The target was a cytoplasmic protein from Bacillaceae, or possibly one domain of it.

Target sequence: MKTVCLKWQLIDAESELFIERHCSNCGRTVRFQDTLVRRHNANGKNIFRFAIYKCEKNHTWNRKLETYKSFSSHVKLYKELHDRQDEVKQDDIDKFISKGHSRVLIDIEDVHGVFRLDKLLSDRISLLSRTRSAELIREGSILVNDGIVKRSRRLNSGDKITMLLEEMF

Starting minibinder: NIMLDILDVIENDLWILRDIVSEQIDQIGSKELADRFEDTHDKVMDKLKEMRQVVEELIEKLN

Structure prediction before any mutation:
Amino acid sequence: MKTVCLKWQLIDAESELFIERHCSNCGRTVRFQDTLVRRHNANGKNIFRFAIYKCEKNHTWNRKLETYKSFSSHVKLYKELHDRQDEVKQDDIDKFISKGHSRVLIDIEDVHGVFRLDKLLSDRISLLSRTRSAELIREGSILVNDGIVKRSRRLNSGDKITMLLEEMF
Amino acid sequence: NIMLDILDVIENDLWILRDIVSEQIDQIGSKELADRFEDTHDKVMDKLKEMRQVVEELIEKLN
Repeated sequence: MKTVCLKWQLIDAESELFIERHCSNCGRTVRFQDTLVRRHNANGKNIFRFAIYKCEKNHTWNRKLETYKSFSSHVKLYKELHDRQDEVKQDDIDKFISKGHSRVLIDIEDVHGVFRLDKLLSDRISLLSRTRSAELIREGSILVNDGIVKRSRRLNSGDKITMLLEEMF
Repeated sequence: NIMLDILDVIENDLWILRDIVSEQIDQIGSKELADRFEDTHDKVMDKLKEMRQVVEELIEKLN
């Protein structure tokens, strides 16, 4: 049994940890910190997604991240493109299998943000849809720390994801 | 095929809904709502898969 070892850092590309701006409650420019909490709000035809920031005195700033059209959830407005982190492609998987690898082990290094297992795998592995990822997790073909977990498992620093290639492809 | 295209749209929208709802639940910190929504969403995705299988059999029989 041969194992390919990968290392991933999970950094929320939409997060700026600190932003300086005027706080009306403090009466001056202060440093706001991203709480990593996200909120949705709606008016008429639009749904807005906000990042919740707090200053040192716990005053709140809602930073707008995204707008969706309420009659079409397929279209996002005002979203900025962010650099993608490492992506595993079909050619990479084919190469692993051809070299006799039966497992991929992914070490999660730093985590800054909220990353759920099923979404993370779909985002980073081009051949895995959200649905396929959830199925593989439920079937035990994708494990975290050698155990079966729920598809919504939040990843932490030090977590190890195992993919059993023969069961997946 | 238009039927499969419609199913793909529904599937994608269900994942977008999950992303939005899970963020809202995280905001209030309710584990009970989180667990219940995840379980319900998982069952809905299972039923969508069943519908897709029926549609795929229909397409095969029409060919």

All structures and effects described here were predicted by computation, not measured.

Trial 1 changed binder Asp13 to Glu, Asp19 to Val and His41 to Tyr. These residues had, respectively, hydrogen-bonded to target His74, formed a salt bridge with target Arg130 and hydrogen-bonded to target Arg151. The variant was predicted to perform far worse than the reference, the best design so far and here the starting one. No reliable bound structure emerged, and no single change could be blamed.

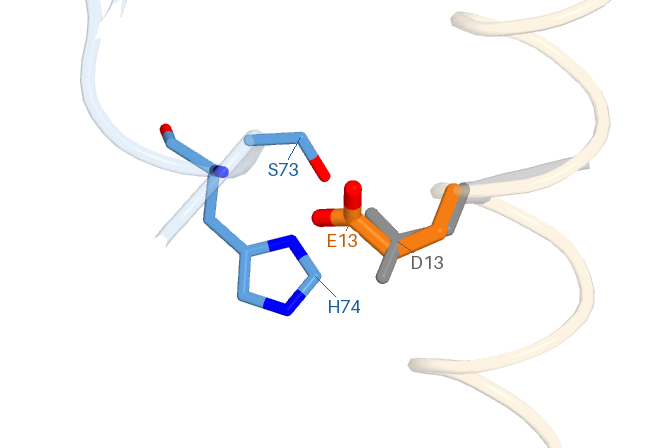
Asp13 to Glu, overlaid on the reference pose near target Ser73 and His74, with the old side chain gray, the new one orange and target residues blue. In every panel, a dashed line is a polar contact in that particular model; the text follows the consensus of the predictions, so the two can differ.

Trial 2 changed binder Gln24 to Lys and Asp26 to Tyr. Gln24 had hydrogen-bonded to the backbone of target His40, while Asp26 paired with target Arg116 and Arg154. The predicted effect was much weaker binding. Lys24 kept the backbone bond, but Tyr26 offered only a hydrogen bond and packing against Arg154. Losing salt bridges while adding positive charge probably suited this arginine-rich surface poorly.

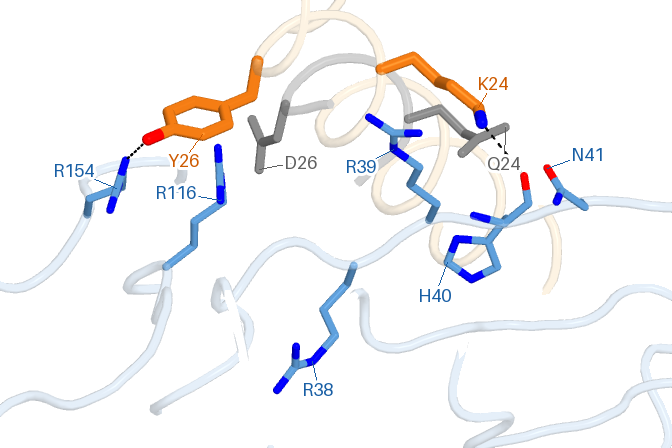
Gln24 to Lys and Asp26 to Tyr, with target residues including His40, Arg116 and Arg154.

Trial 3 changed binder Asp46, a salt-bridge partner of target Arg138, to Glu. In the prediction, this seemed inconsequential for binding. The longer acid made the same bridge, and the reference stayed as it was.

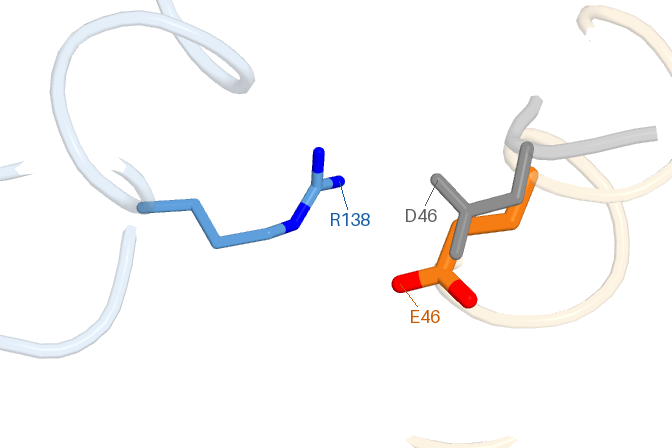
Asp46 to Glu, with target Arg138.

Trial 4 changed binder Gln53, which had no lasting contact with the target, to Glu. The model estimated that binding was about the same. Glu53 found no partner either and was not kept.

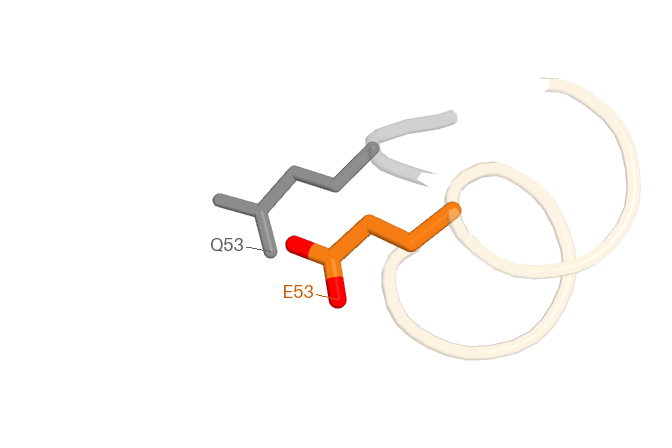
Gln53 to Glu, with no target residue near enough to draw.

Trial 5 changed binder Arg18 to Asn and Gln27 to Phe. Arg18 had paired with target Asp118 but sat close to target Arg116, Arg130 and Arg151, while Gln27 rested against target Val37. With both changes, the binder was expected to bind more tightly, and it became the reference. Asn18 hydrogen-bonded to Arg151, and Phe27 lay against Val37 and target Arg39. Relief of charge repulsion and broader packing were both plausible reasons.

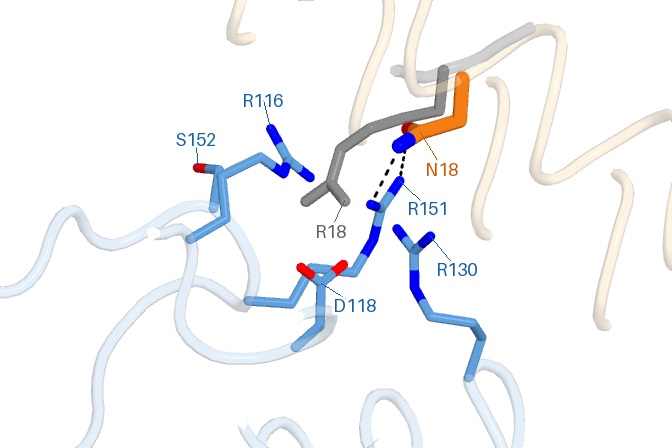
Arg18 to Asn, with target Arg116, Asp118, Arg130, Arg151 and Ser152.

Trial 6 changed binder Ile16 to Leu, Glu38 to Asp and His41 to Phe. Ile16 had no steady partner, Glu38 lay against target Lys150 and Arg151 and hydrogen-bonded to target Ser152, and His41 hydrogen-bonded to Arg151. Predicted binding fell sharply. Leu16 reached target Tyr68, Asp38 bridged to Arg151 and kept the Ser152 bond, and Phe41 packed against Arg151. Lost packing at position 38 or the lost His41 bond may have mattered, but the contacts hardly explained so large a fall.

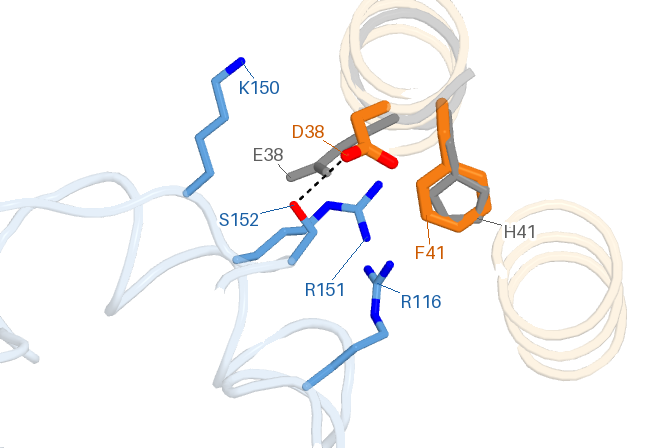
Glu38 to Asp and His41 to Phe, with target Arg116, Lys150, Arg151 and Ser152.

Trial 7 changed binder Phe27, which covered target Val37 and Arg39, to Leu. This variant was predicted to perform worse than the reference. Leu27 held no steady contact, suggesting that the patch needed the reach and flat face of a ring as well as hydrophobicity.

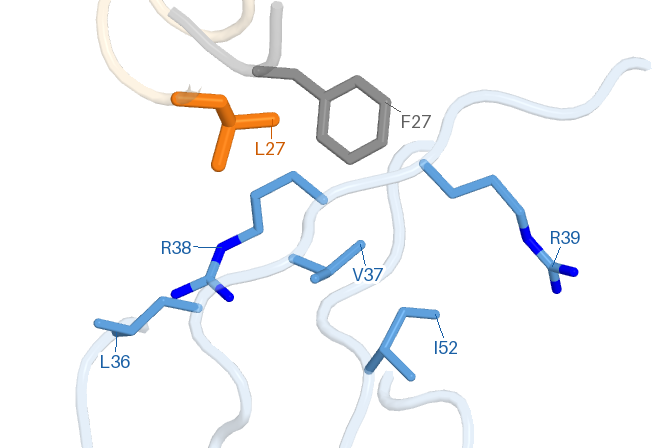
Phe27 to Leu, with target residues including Val37, Arg39 and Ile52.

Trial 8 changed binder Asp19 to Gln and Glu38 to Lys, replacing the acids that met target Arg130 and the target loop from Lys150 to Ser152. The computed effect was to weaken binding greatly. The model could not place the binder with confidence, perhaps because one salt bridge was removed and a new positive charge faced a basic loop.

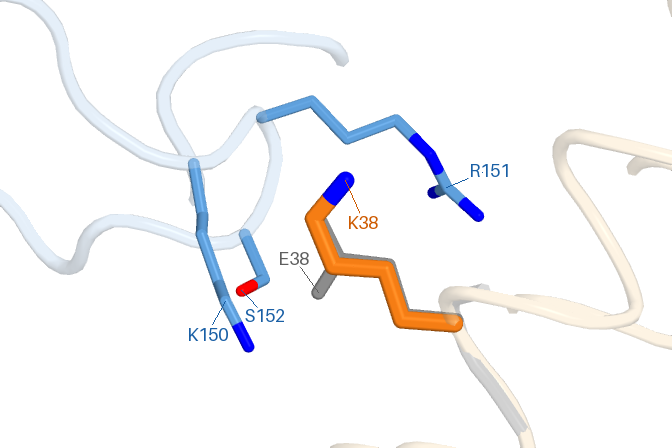
Glu38 to Lys, overlaid on the reference pose near target Lys150, Arg151 and Ser152.

Trial 9 changed binder Glu23 to Lys and Glu38 to Tyr. Glu23 had bridged to target Arg49, packed against target Arg38 and His40, and hydrogen-bonded to that histidine. Glu38 had met the target's Arg151 loop. The pair seemed strongly unfavorable to predicted binding. No dependable pose was found. Charge reversal beside Arg49 and bulk against the loop were both possible causes.

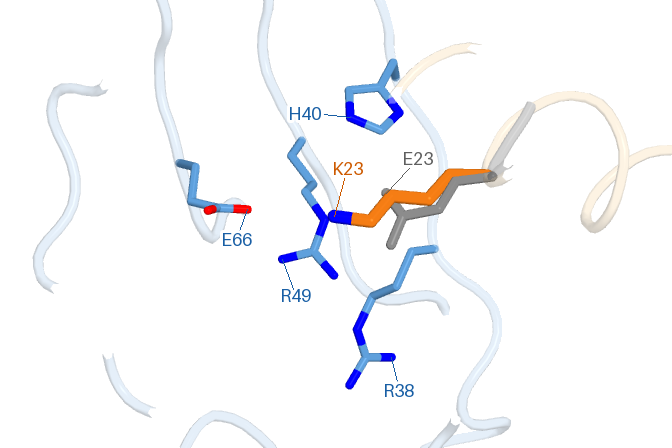
Glu23 to Lys, overlaid on the reference pose near target Arg38, His40, Arg49 and Glu66.

Trial 10 changed only binder Glu38, the partner of target Lys150, Arg151 and Ser152, to Ser. The model estimated that this diminished binding. Ser38 kept only a backbone hydrogen bond with Arg151, and binder Gln24 lost its hold on target His40. Serine probably lacked the length and charge that suited the loop.

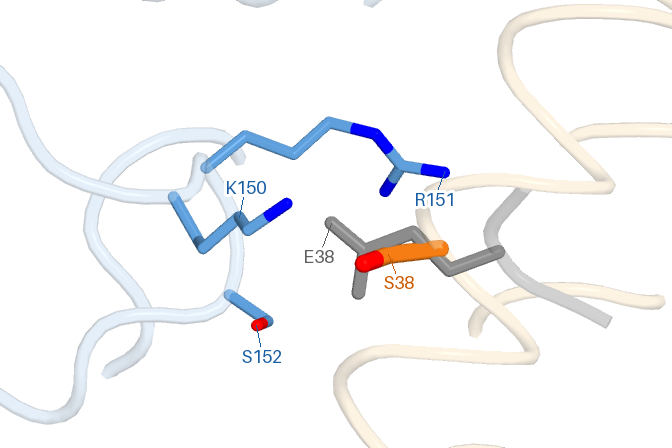
Glu38 to Ser, with target Lys150, Arg151 and Ser152.

Trial 11 changed binder Asp5 to Glu, Phe27 to Gln and His41 to Phe. Asp5 had no steady contact, Phe27 covered target Val37 and Arg39, and His41 hydrogen-bonded to target Arg151. This binder was expected to bind less tightly. Glu5 remained unengaged, Gln27 bonded to the backbone of target Arg38, and Phe41 traded its hydrogen bond for packing. Losing the ring at position 27 likely contributed, as in trial 7.

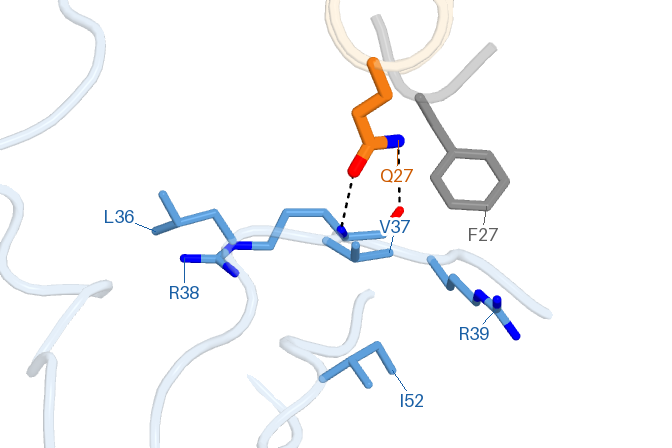
Phe27 to Gln, with target residues including Val37, Arg38 and Arg39.

Trial 12 changed binder Asp19, which bridged to target Arg130, to Ile. Predicted binding dropped far below that of the reference. The bound pose became uncertain, as it had in the variants carrying Val or Gln here. This time the change stood alone, suggesting that the salt bridge anchored the interface.

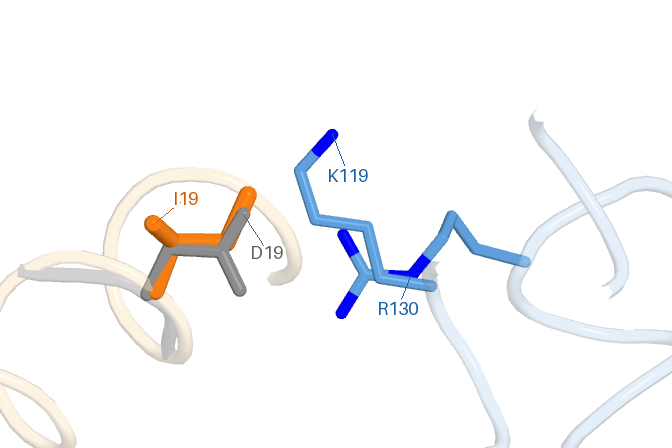
Asp19 to Ile, overlaid on the reference pose near target Lys119 and Arg130.

Trial 13 changed binder Glu11, hydrogen-bonded to target Thr131, to Ser. The variant was predicted to perform on par with the reference and was not adopted. Ser11 only grazed Thr131, so the bond was apparently dispensable, or was offset by new packing elsewhere.

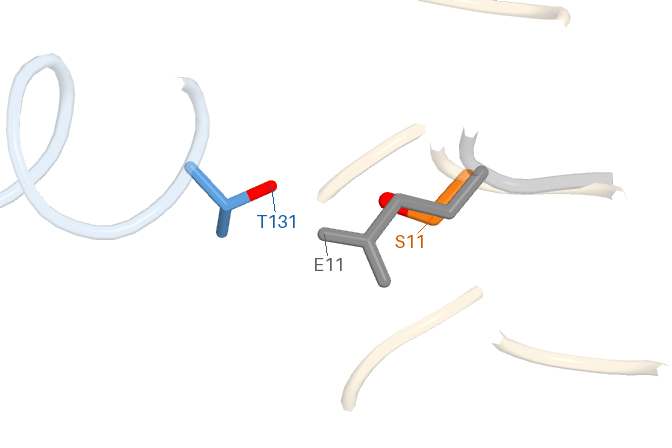
Glu11 to Ser, with target Thr131.

Trial 14 changed binder Glu38 to Asn and Lys49 to Asn. Glu38 had engaged the target's Arg151 loop, and Lys49 had bridged to target Glu135. The modelled effect was weaker binding. Asn38 hydrogen-bonded to Arg151 and Ser152, but Asn49 found no partner, and binder His41 lost its bond to Arg151. Removing either charge could have been responsible.

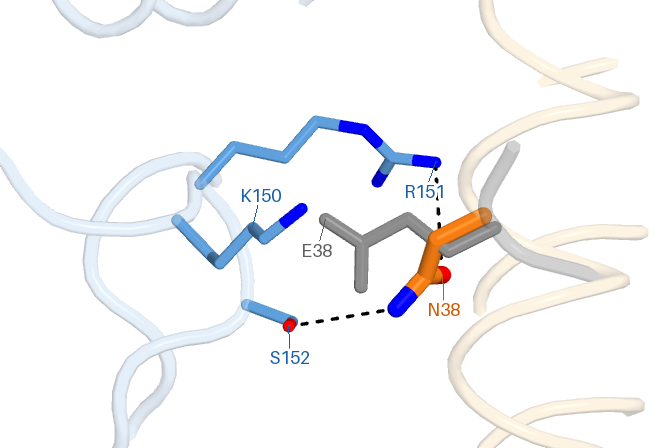
Glu38 to Asn, with target Lys150, Arg151 and Ser152.

Trial 15 changed binder Met45, which only brushed target Thr131, to Ile. This seemed favorable to predicted binding and was carried into the reference. Ile45 packed against Thr131, probably because its branched, less flexible side chain sat more firmly there.

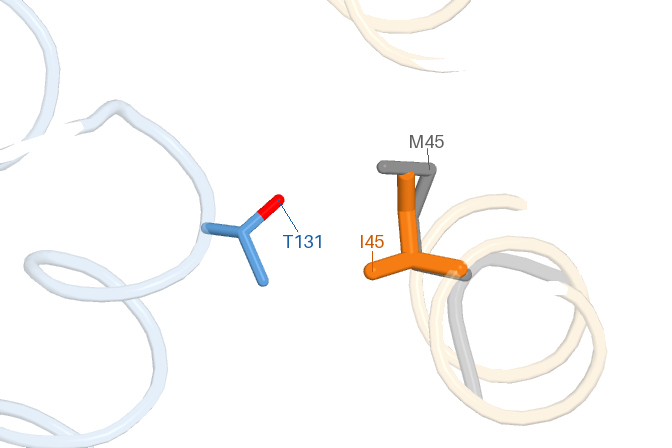
Met45 to Ile, with target Thr131.

Trial 16 changed binder Leu17 to Arg, Ile28 to Val and Glu60 to Lys, all at positions without steady target contact. The model estimated that binding improved, and all three entered the reference. None of the new residues engaged the target, although binder Ile20 shifted from target His74 to Tyr68. The contacts left the gain unexplained.

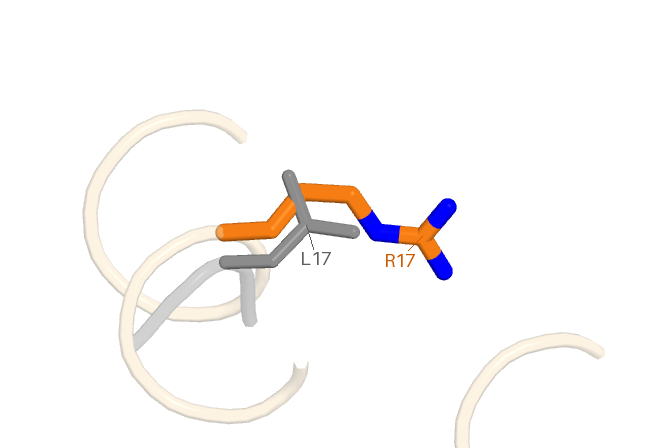
Leu17 to Arg, with no target residue near enough to draw.

Trial 17 changed binder Glu11 to Asp and Asp46 to Glu, at positions that hydrogen-bonded to target Thr131 and bridged to target Arg138. With these changes, the binder was expected to bind less tightly. Both interactions survived, so the contacts offered no reason. Glu46 alone had been neutral in an earlier reference, which cast some suspicion on Asp11.

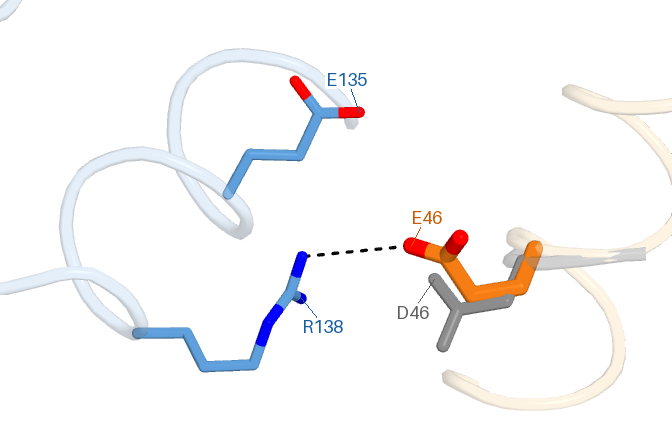
Asp46 to Glu, with target Glu135 and Arg138.

The best design was that of trial 16, carrying Arg17, Asn18, Phe27, Val28, Ile45 and Lys60. Its interface was modelled with confidence, and it was predicted to bind far better than the starting design.

Final minibinder: NIMLDILDVIENDLWIRNDIVSEQIDFVGSKELADRFEDTHDKVIDKLKEMRQVVEELIKKLN

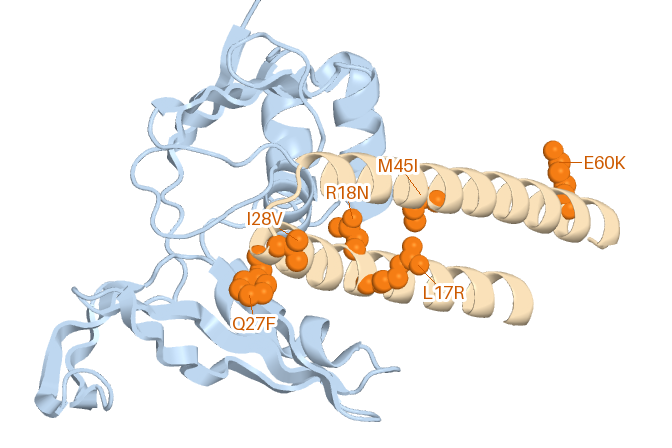
The final complex, with the target pale blue, the binder pale orange and side chains that differed from the start as orange spheres.

The predictions favored a binder that met this basic surface with well-placed acids. The clearest cases were binder Asp19 against target Arg130 and binder Glu38 against target Arg151 and Ser152. Binder Glu23, Asp26, Asp35, Asp42 and Asp46 also paired with target Arg49, Arg154, Lys150, Arg151 and Arg138, respectively, while binder Lys49 met target Glu135.

For packing, the predictions favored an aromatic ring at binder position 27, over target Val37, Arg39 and Ile52, and the branched Ile45 against target Thr131. Binder Trp15 lay against target Arg130, Thr131, Ala134 and Arg151, though it was never varied. Neutral Asn18 appeared to suit the arginine cluster, but was introduced only together with Phe27. The predictions disfavored removing the acid at position 19, shortening Glu38 and giving up the ring at position 27. Variants that put lysine at binder position 23, 24 or 38 also fared poorly, though always alongside another change.